# Nanobody interface review: a DUF3135 domain-containing protein

The target, a DUF3135 domain-containing protein from Idiomarinaceae: MNQPYYPVRNRRPQRERKPKPENLSYFEQAFSCLKQAPERIEILRENLAHYQQKKHLPKSAKAAITRFEYLLAVTEDPEEMERRVMEDSYEGRKFRQMPLLLKGLCPE

The starting nanobody (VHH): EVQLQASGGGLVQAGGSLRLSCAASRSDYEIFRMGWYRQAPGKQRELVASISIDGRTLYPDSVKGRFAISRDNAENTVYLQMNSLKPEDTAVYYCNTRVPFGLEFWGQGTQVTVSS

Backbone model:
């Protein structure tokens, strides 16, 4: 998974290559599948439960997990979930630090 | 790999009952959801009942109130109690399991035939 690249302060305005869209494309596809079959939200819950048993996760993974736990506590609407996770913001990028949480939402 | 062994099918008269069971082999994976699906000739496979590891159940309207799913987490076994059976319940019944990341494993199926 590609890590996002963020501009540093005081840079001249210059277009750098954005992070490859396949990371965002992965999340877009996952939410498309969830919108088509909302009962698959249970797979997301199962993936969260799987990782809650792990003792030694990177801080970025723990931050994503905590955010998804909170999100599921306040909504099950796939449209609202997608808006939050895909937001071009600090919080959206934190959600996206653990793509494995969405694995299995799309059928093979 | 989770291997599934289903049993309990057979022939029953309409209004009767059957109980299906399905045992899952030991696995390195947590079995988060177990369920039953059925397929009648010429029709698509459809969900009949599913139950999560924490006991949450899901039934389609066609069987709600007549079928009851339960599981024994210590034995990795799922049961389907089928009451008030109708000829339209005739099908091959398949059990399945779901482990992390949506990965599913399926049993061989057991025939249920409901005569009028």
């Amino acid at each position: 998974m590609n890590q996002p690249y963020y501009p540093v302060r005081n840079r001249r305005p210059q277009r750098e290559r954005k992070p490859k869209p396949e990371n965002l494309s992965y999340f877009e596809q996952a939410f498309s599948c969830l919108k088509q079959a909302p009962e698959r939200i249970e797979i997301l819950r199962e993936n969260l439960a799987h990782y809650q048993q792990k003792k030694h996760l990177p801080k970025s993974a723990k931050a994503a997990i905590t955010r998804f736990e909170y999100l599921l506590a306040v909504t099950e609407d796939p449209e609202e979930m997608e808006r939050r996770v895909m937001e071009d913001s600090y919080e959206g990028r934190k959600f996206r630090q653990m793509p494995l949480l969405l694995k299995g939402l799309c059928p093979e | 790999e989770v291997q599934l062994q289903a049993s309990g099918g057979g022939l029953v008269q309409a209004g009767g009952s059957l109980r299906l069971s399905c045992a899952a082999s030991r696995s390195d994976y947590e079995i988060f959801r177990m369920g039953w699906y059925r397929q009648a000739p010429g029709k698509q496979r459809e969900l009949v009942a599913s139950i999560s590891i924490d006991g949450r159940t899901l039934y389609p309207d066609s069987v709600k109130g007549r079928f009851a799913i339960s599981r024994d987490n210590a034995e990795n076994t799922v049961y389907l109690q089928m009451n008030s059976l109708k000829p339209e319940d005739t099908a091959v019944y398949y059990c399945n399991t779901r482990v992390p990341f949506g990965l599913e494993f399926w049993g061989q199926g057991t025939q249920v035939t409901v005569s009028s």

The site is mostly helical, spanning target E42 to Q53, with target L100 and the loop residues K103 and G104 alongside. At the start, binder R33 and R98 form salt bridges with target E46, and binder R56 pairs with target E42. Binder E30, F32, P100 and F101 gather around target H50.

Numbering is sequential along each chain and follows no antibody scheme. All structures and binding outcomes here are computed predictions, and none comes from an experiment. Each mutant is built on and compared with the incumbent, the best design so far.

## The CDR3 and CDR1 margins

G102->S is predicted to be severely damaging. This CDR3 glycine only grazes target I43, K103 and G104, yet with serine the binder cannot be placed reliably. Such light contacts do not explain the loss, though the loop may need glycine's small size or backbone freedom.

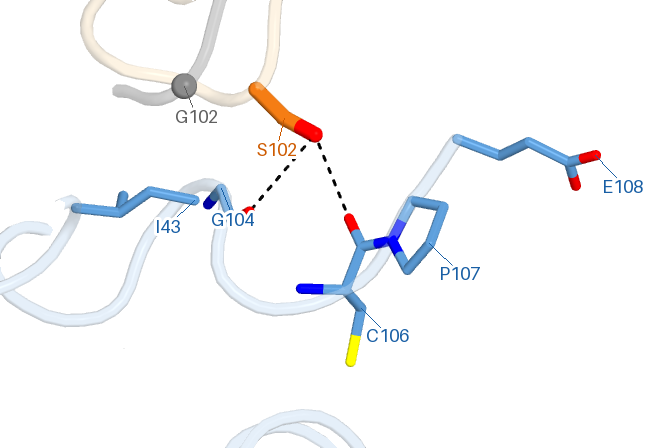
G102->S near target I43 and G104, with the old side chain in gray, the new one in orange and target residues in blue. Throughout, dashed lines are the polar contacts of just the one model drawn; the text goes by what most predictions agree on, which may be fewer bonds.

E30->I is predicted to stabilize the complex, and this mutant becomes the incumbent. The CDR1 glutamate hydrogen-bonds to target H50 and Q53, whereas isoleucine rests against Q53. Elsewhere, binder F32 loses contact with target H50, binder R98 with target I43, and binder R56 gives up its salt bridge. The contacts alone do not account for the gain, but removing a negative charge may suit a site bearing two glutamates.

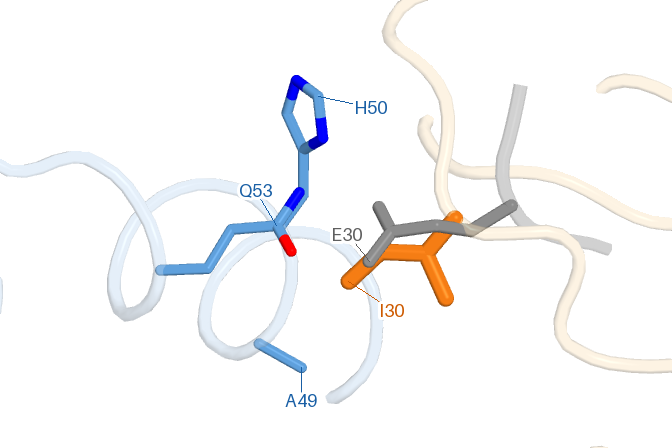
E30->I beside target A49, H50 and Q53.

## CDR3 opposite target E46

R98->N is predicted to destabilize the complex sharply. In the incumbent, this CDR3 arginine lies along target E46 and forms a salt bridge with it. Asparagine is neutral and much shorter, so it presumably does neither job, and no dependable binding mode emerges.

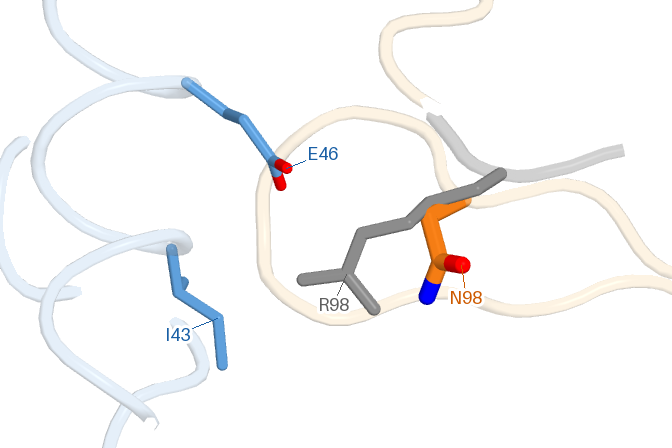
R98->N with target I43 and E46.

The prediction for R98->L is also heavily damaging. Leucine could mimic the arginine's hydrocarbon stem, but it offers nothing to the carboxylate of target E46, which may be why the binder's placement becomes uncertain.

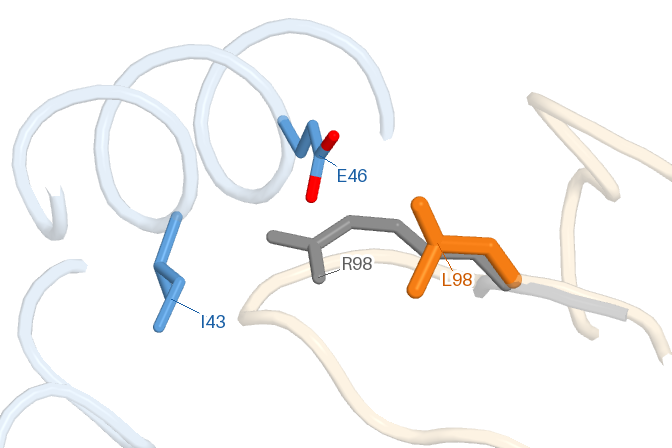
R98->L laid onto the incumbent's pose, near target I43 and E46.

R98->Y is likewise predicted to be very damaging. Tyrosine has length and a hydrogen-bond donor, yet yields no credible complex. With an amide, an aliphatic chain and an aromatic ring all failing, a positive charge reaching target E46 is the likely requirement, and R98 stays.

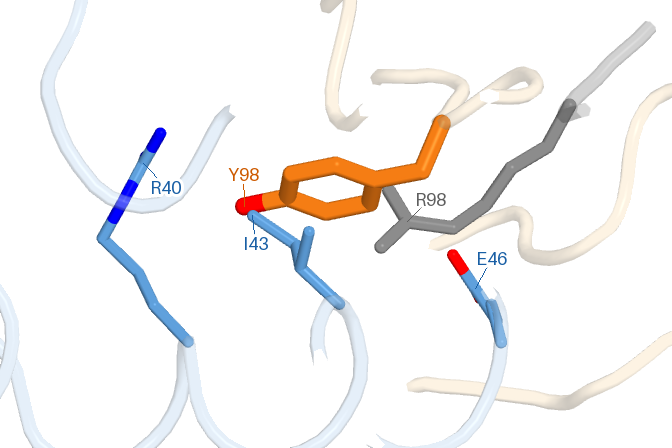
R98->Y among target R40, I43 and E46.

## The surface around target H50

F32->K + V99->T is predicted to destabilize the complex greatly. In the incumbent, F32 of CDR1 covers target E46 and A49, while V99 of CDR3 just brushes E46. Lysine could in principle pair with that glutamate, but the mutant has no reliable placement. Lost nonpolar surface is a plausible cause, although the two edits cannot be judged separately.

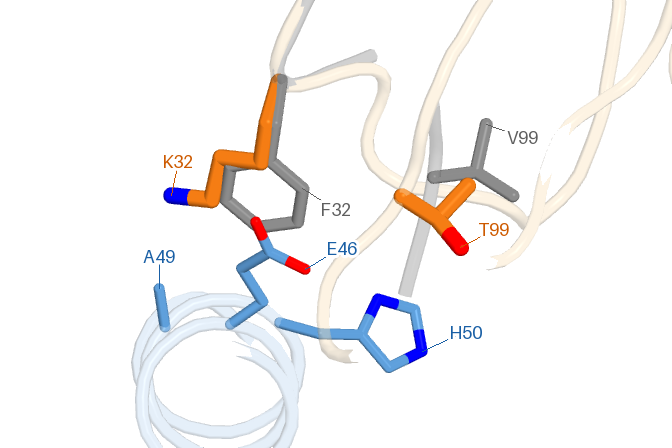
F32->K + V99->T laid onto the incumbent's pose, by target E46, A49 and H50.

F32->L + F101->Y is predicted to be advantageous, and both edits carry forward. Leucine sits against target E46 and H50, where phenylalanine meets E46 and A49. In CDR3, tyrosine keeps the old backbone hydrogen bond to target N47 and the packing against N47, Y51 and K103. It trades contact with target H50 for target L100 and adds a hydrogen bond to target Y51, as suits a ring with a polar tip.

Binder R33 also gains salt bridges to target E42 and E46 and leans on the latter, while binder I30 leaves target Q53. This mutant alone cannot show which edit deserves the credit.

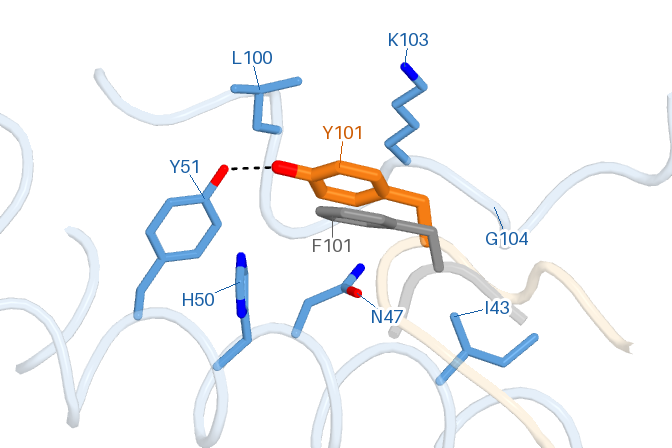
F101->Y among target N47, H50, Y51, L100 and K103.

L32->F, a reversion, is predicted to be severely damaging. Leucine's fit against target E46 and H50 gives way to a complex with no trustworthy arrangement, so L32 matters when Y101 is present. Since earlier designs accommodate F32 alongside F101, the two binder positions appear coupled, perhaps because they share limited room around target H50.

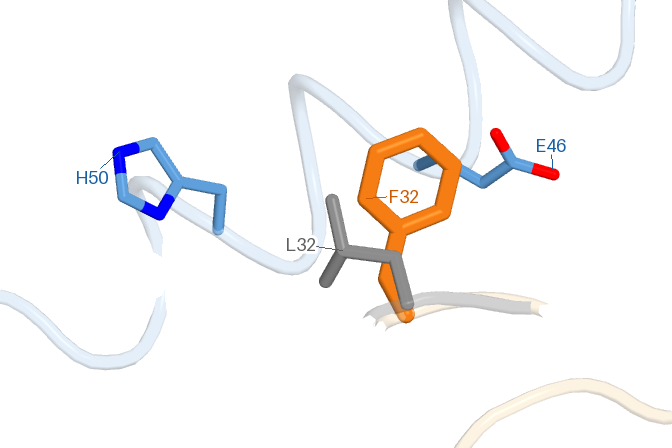
L32->F superimposed on the incumbent's pose, with target E46 and H50.

With P100->N, the complex is predicted to be strongly destabilized. This CDR3 proline rests against target H50, and the asparagine mutant cannot be positioned with any certainty. A polar amide may be a poor match for a close, nonpolar contact with the histidine ring.

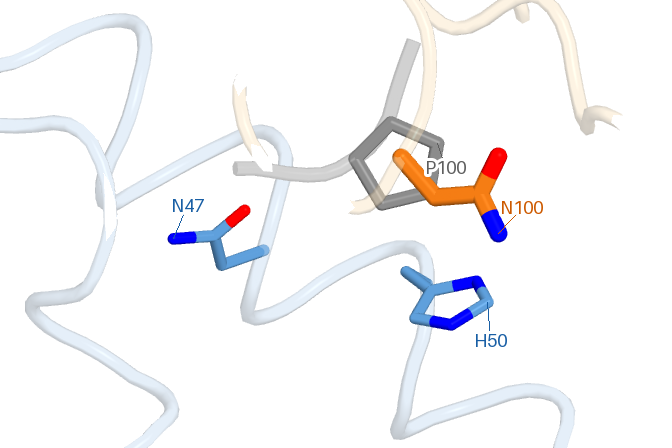
P100->N laid onto the incumbent's pose, near target N47 and H50.

P100->A is predicted to stabilize the complex and joins the incumbent. Alanine keeps the contact with target H50, while binder I30 returns to target Q53 and binder L32 reaches target A49. Proline's ring is therefore dispensable. A small nonpolar side chain seems to be enough, and it may let CDR1 settle closer to the helix.

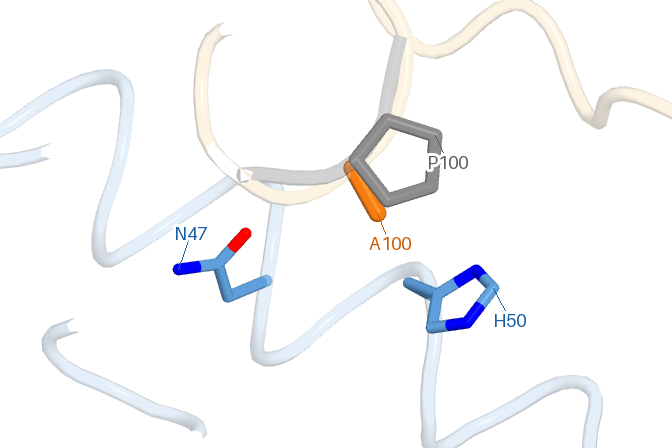
P100->A beside target N47 and H50.

## CDR2 opposite target E42

R56->S is predicted to be highly damaging. The CDR2 arginine forms a salt bridge with target E42, although it also lies near the like-charged target R45. Serine makes no consistent contact, and the binder adopts a different pose. The attraction to E42 apparently outweighs any repulsion from R45.

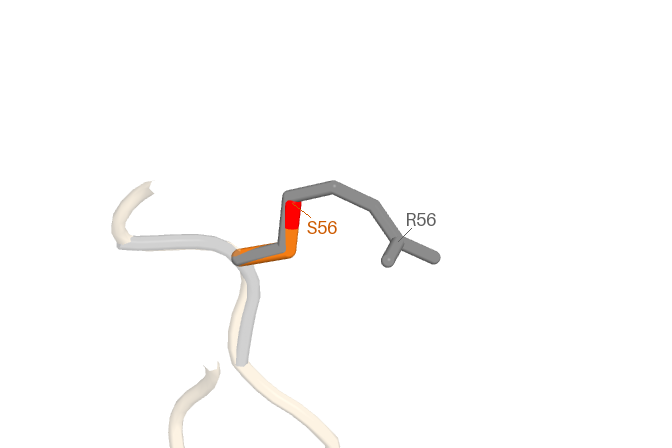
R56->S with the incumbent laid onto the mutant's pose, and no target residue near enough to draw.

R56->D + Y101->D is predicted to destabilize the complex severely. One aspartate puts a negative charge opposite target E42. The other replaces the ring lying against target N47, Y51, L100 and K103. Either could explain why no convincing complex forms.

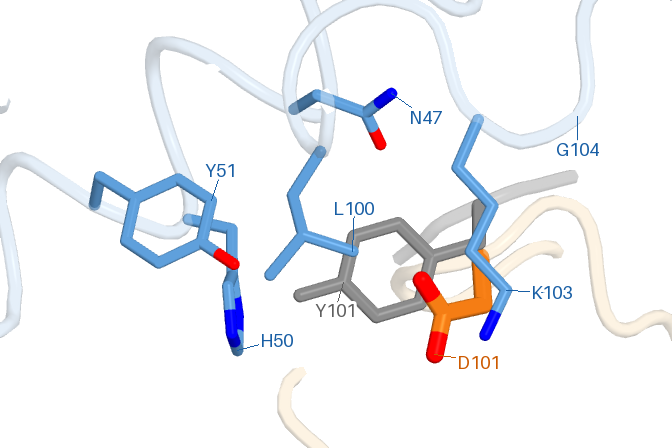
Y101->D laid onto the incumbent's pose, among target N47, Y51, L100 and K103.

## CDR1 and the patch around target Y51

For L32->M + Y101->S, the prediction is strongly damaging. Methionine puts a more flexible chain where leucine meets target E46, A49 and H50. Serine retains a hydroxyl but is probably too short to reproduce tyrosine's hydrogen bond to target Y51 or its packing. The binder's position is left unresolved, and neither edit can be singled out.

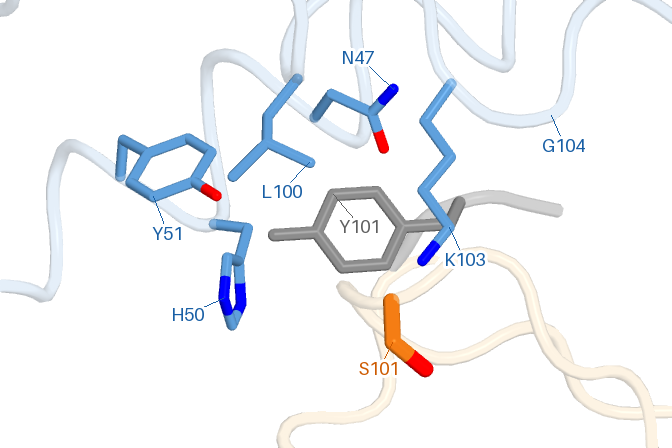
Y101->S superimposed on the incumbent's pose, with target N47, Y51, L100 and K103.

I30->S + Y101->I is predicted to be very damaging as well. Serine offers less surface to target Q53, and isoleucine, though hydrophobic, lacks the flat ring and hydroxyl that tyrosine presents to target Y51. No reliable binding mode remains, and both edits may contribute.

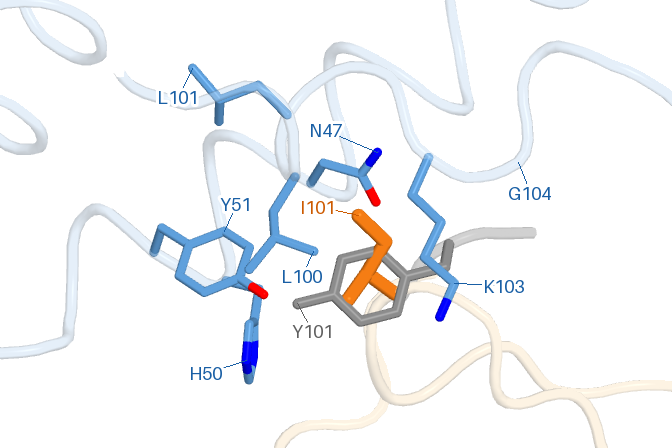
Y101->I among target N47, H50, Y51, L100 and K103.

I30->T + Y101->N is predicted to destabilize the complex greatly. The old side chains touch target Q53 and the Y51 patch respectively, but neither replacement stays in contact with the target. The pose shifts, and binder L32 loses target A49. These smaller polar residues seem unable to hold the loops against the site.

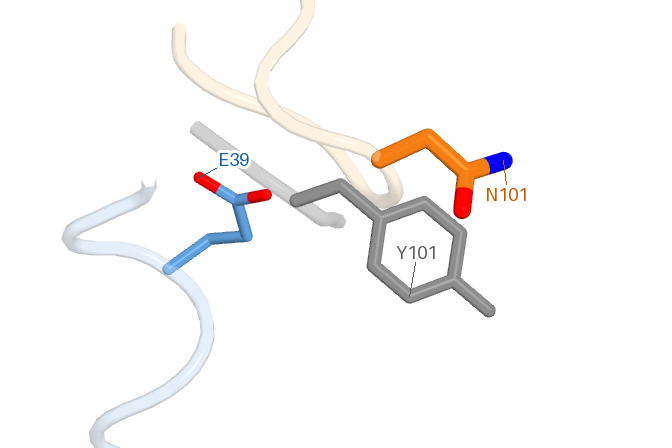
Y101->N near target E39, with the incumbent laid onto the mutant's pose.

## The helix face at target E46 and N47

R98->L, now made on an incumbent carrying L32, A100 and Y101, is again predicted to be severely damaging. It removes a salt bridge to target E46 and leaves the binder without a dependable placement. Binder R33 also pairs with E46 in the incumbent, but apparently cannot compensate.

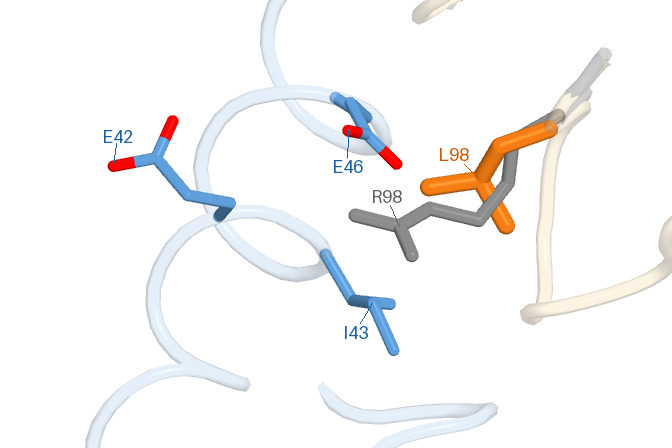
R98->L laid onto the incumbent's pose, by target E42, I43 and E46.

L32->I is predicted to destabilize the complex by a wide margin. Isoleucine still meets target E46 and H50 but misses A49. The pose also shifts, and binder Y101 loses target L100. Because the two side chains are isomers, shape is the likely cause, with isoleucine branching closer to the backbone.

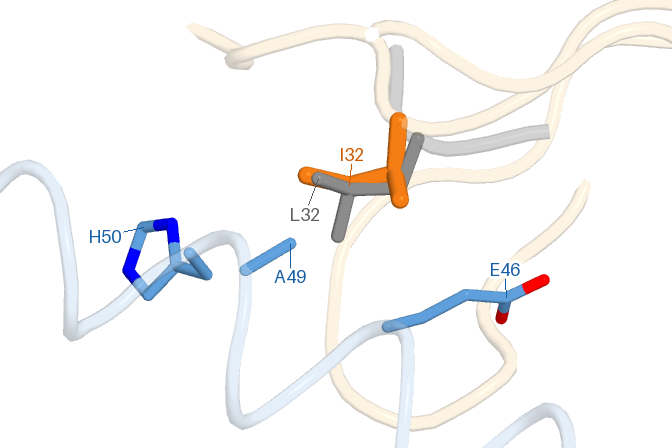
L32->I against target E46, A49 and H50.

Y101->E is predicted to be heavily damaging. Glutamate might be expected to pair with target K103, yet the mutant finds no well-defined position. A flexible, charged chain is probably a poor substitute for a ring that contacts target N47, Y51, L100 and K103 together.

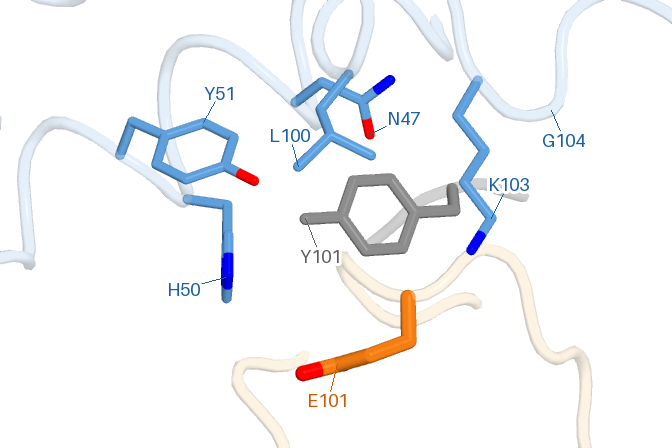
Y101->E laid onto the incumbent's pose, among target N47, Y51, L100 and K103.

Y101->N on its own is predicted to destabilize the complex sharply. Asparagine can form hydrogen bonds but lacks tyrosine's reach and broad surface against the target's Y51 patch, and the binder cannot be placed reliably. Since binder I30 is intact here, this edit could by itself account for the earlier result with I30->T + Y101->N.

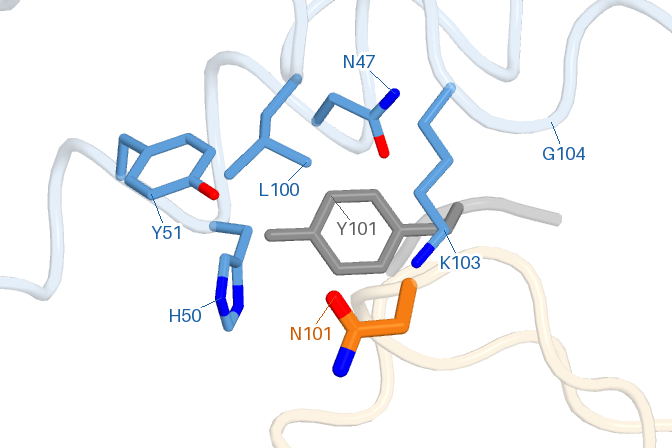
Y101->N superimposed on the incumbent's pose, with target N47, Y51, L100 and K103.

## The interface as a whole

The best design carries E30->I + F32->L + P100->A + F101->Y. It is predicted to form a far more favorable complex than the starting nanobody, and its interface is modelled with confidence.

Its sequence: EVQLQASGGGLVQAGGSLRLSCAASRSDYIILRMGWYRQAPGKQRELVASISIDGRTLYPDSVKGRFAISRDNAENTVYLQMNSLKPEDTAVYYCNTRVAYGLEFWGQGTQVTVSS

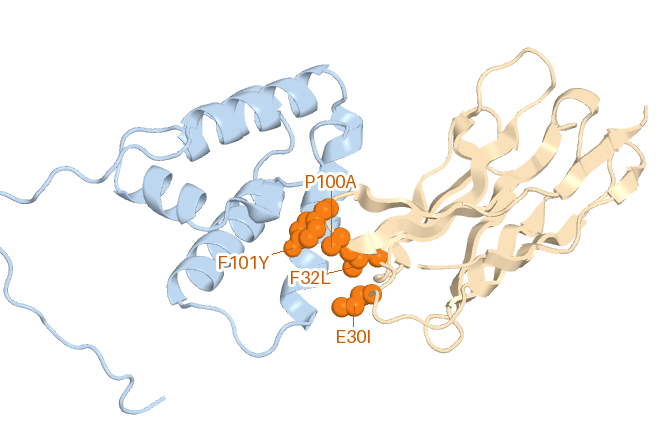
The final complex, with the target in pale blue, the binder in pale orange and side chains that differ from the start as orange spheres.

The predictions favor positive charge facing target E42 and E46, supplied by binder R33, R56 and R98. Every replacement tried at R56 or R98 is predicted to be very damaging. The case for R33 rests on contacts alone, as does that for binder L58, which lies against target E42.

Beside those charges, the predictions favor closely fitted packing. Binder position 101 appears to need an aromatic ring against target N47, Y51, L100 and K103, with tyrosine favored together with leucine at binder position 32. Isoleucine is preferred to glutamate at position 30, alanine to proline at 100, and glycine to serine at 102.

The edits to avoid are those that remove the arginines, put small polar or acidic residues at 101, or place asparagine at 100. With Y101 present, even hydrophobic replacements of L32 by isoleucine or phenylalanine are predicted to destabilize the complex severely.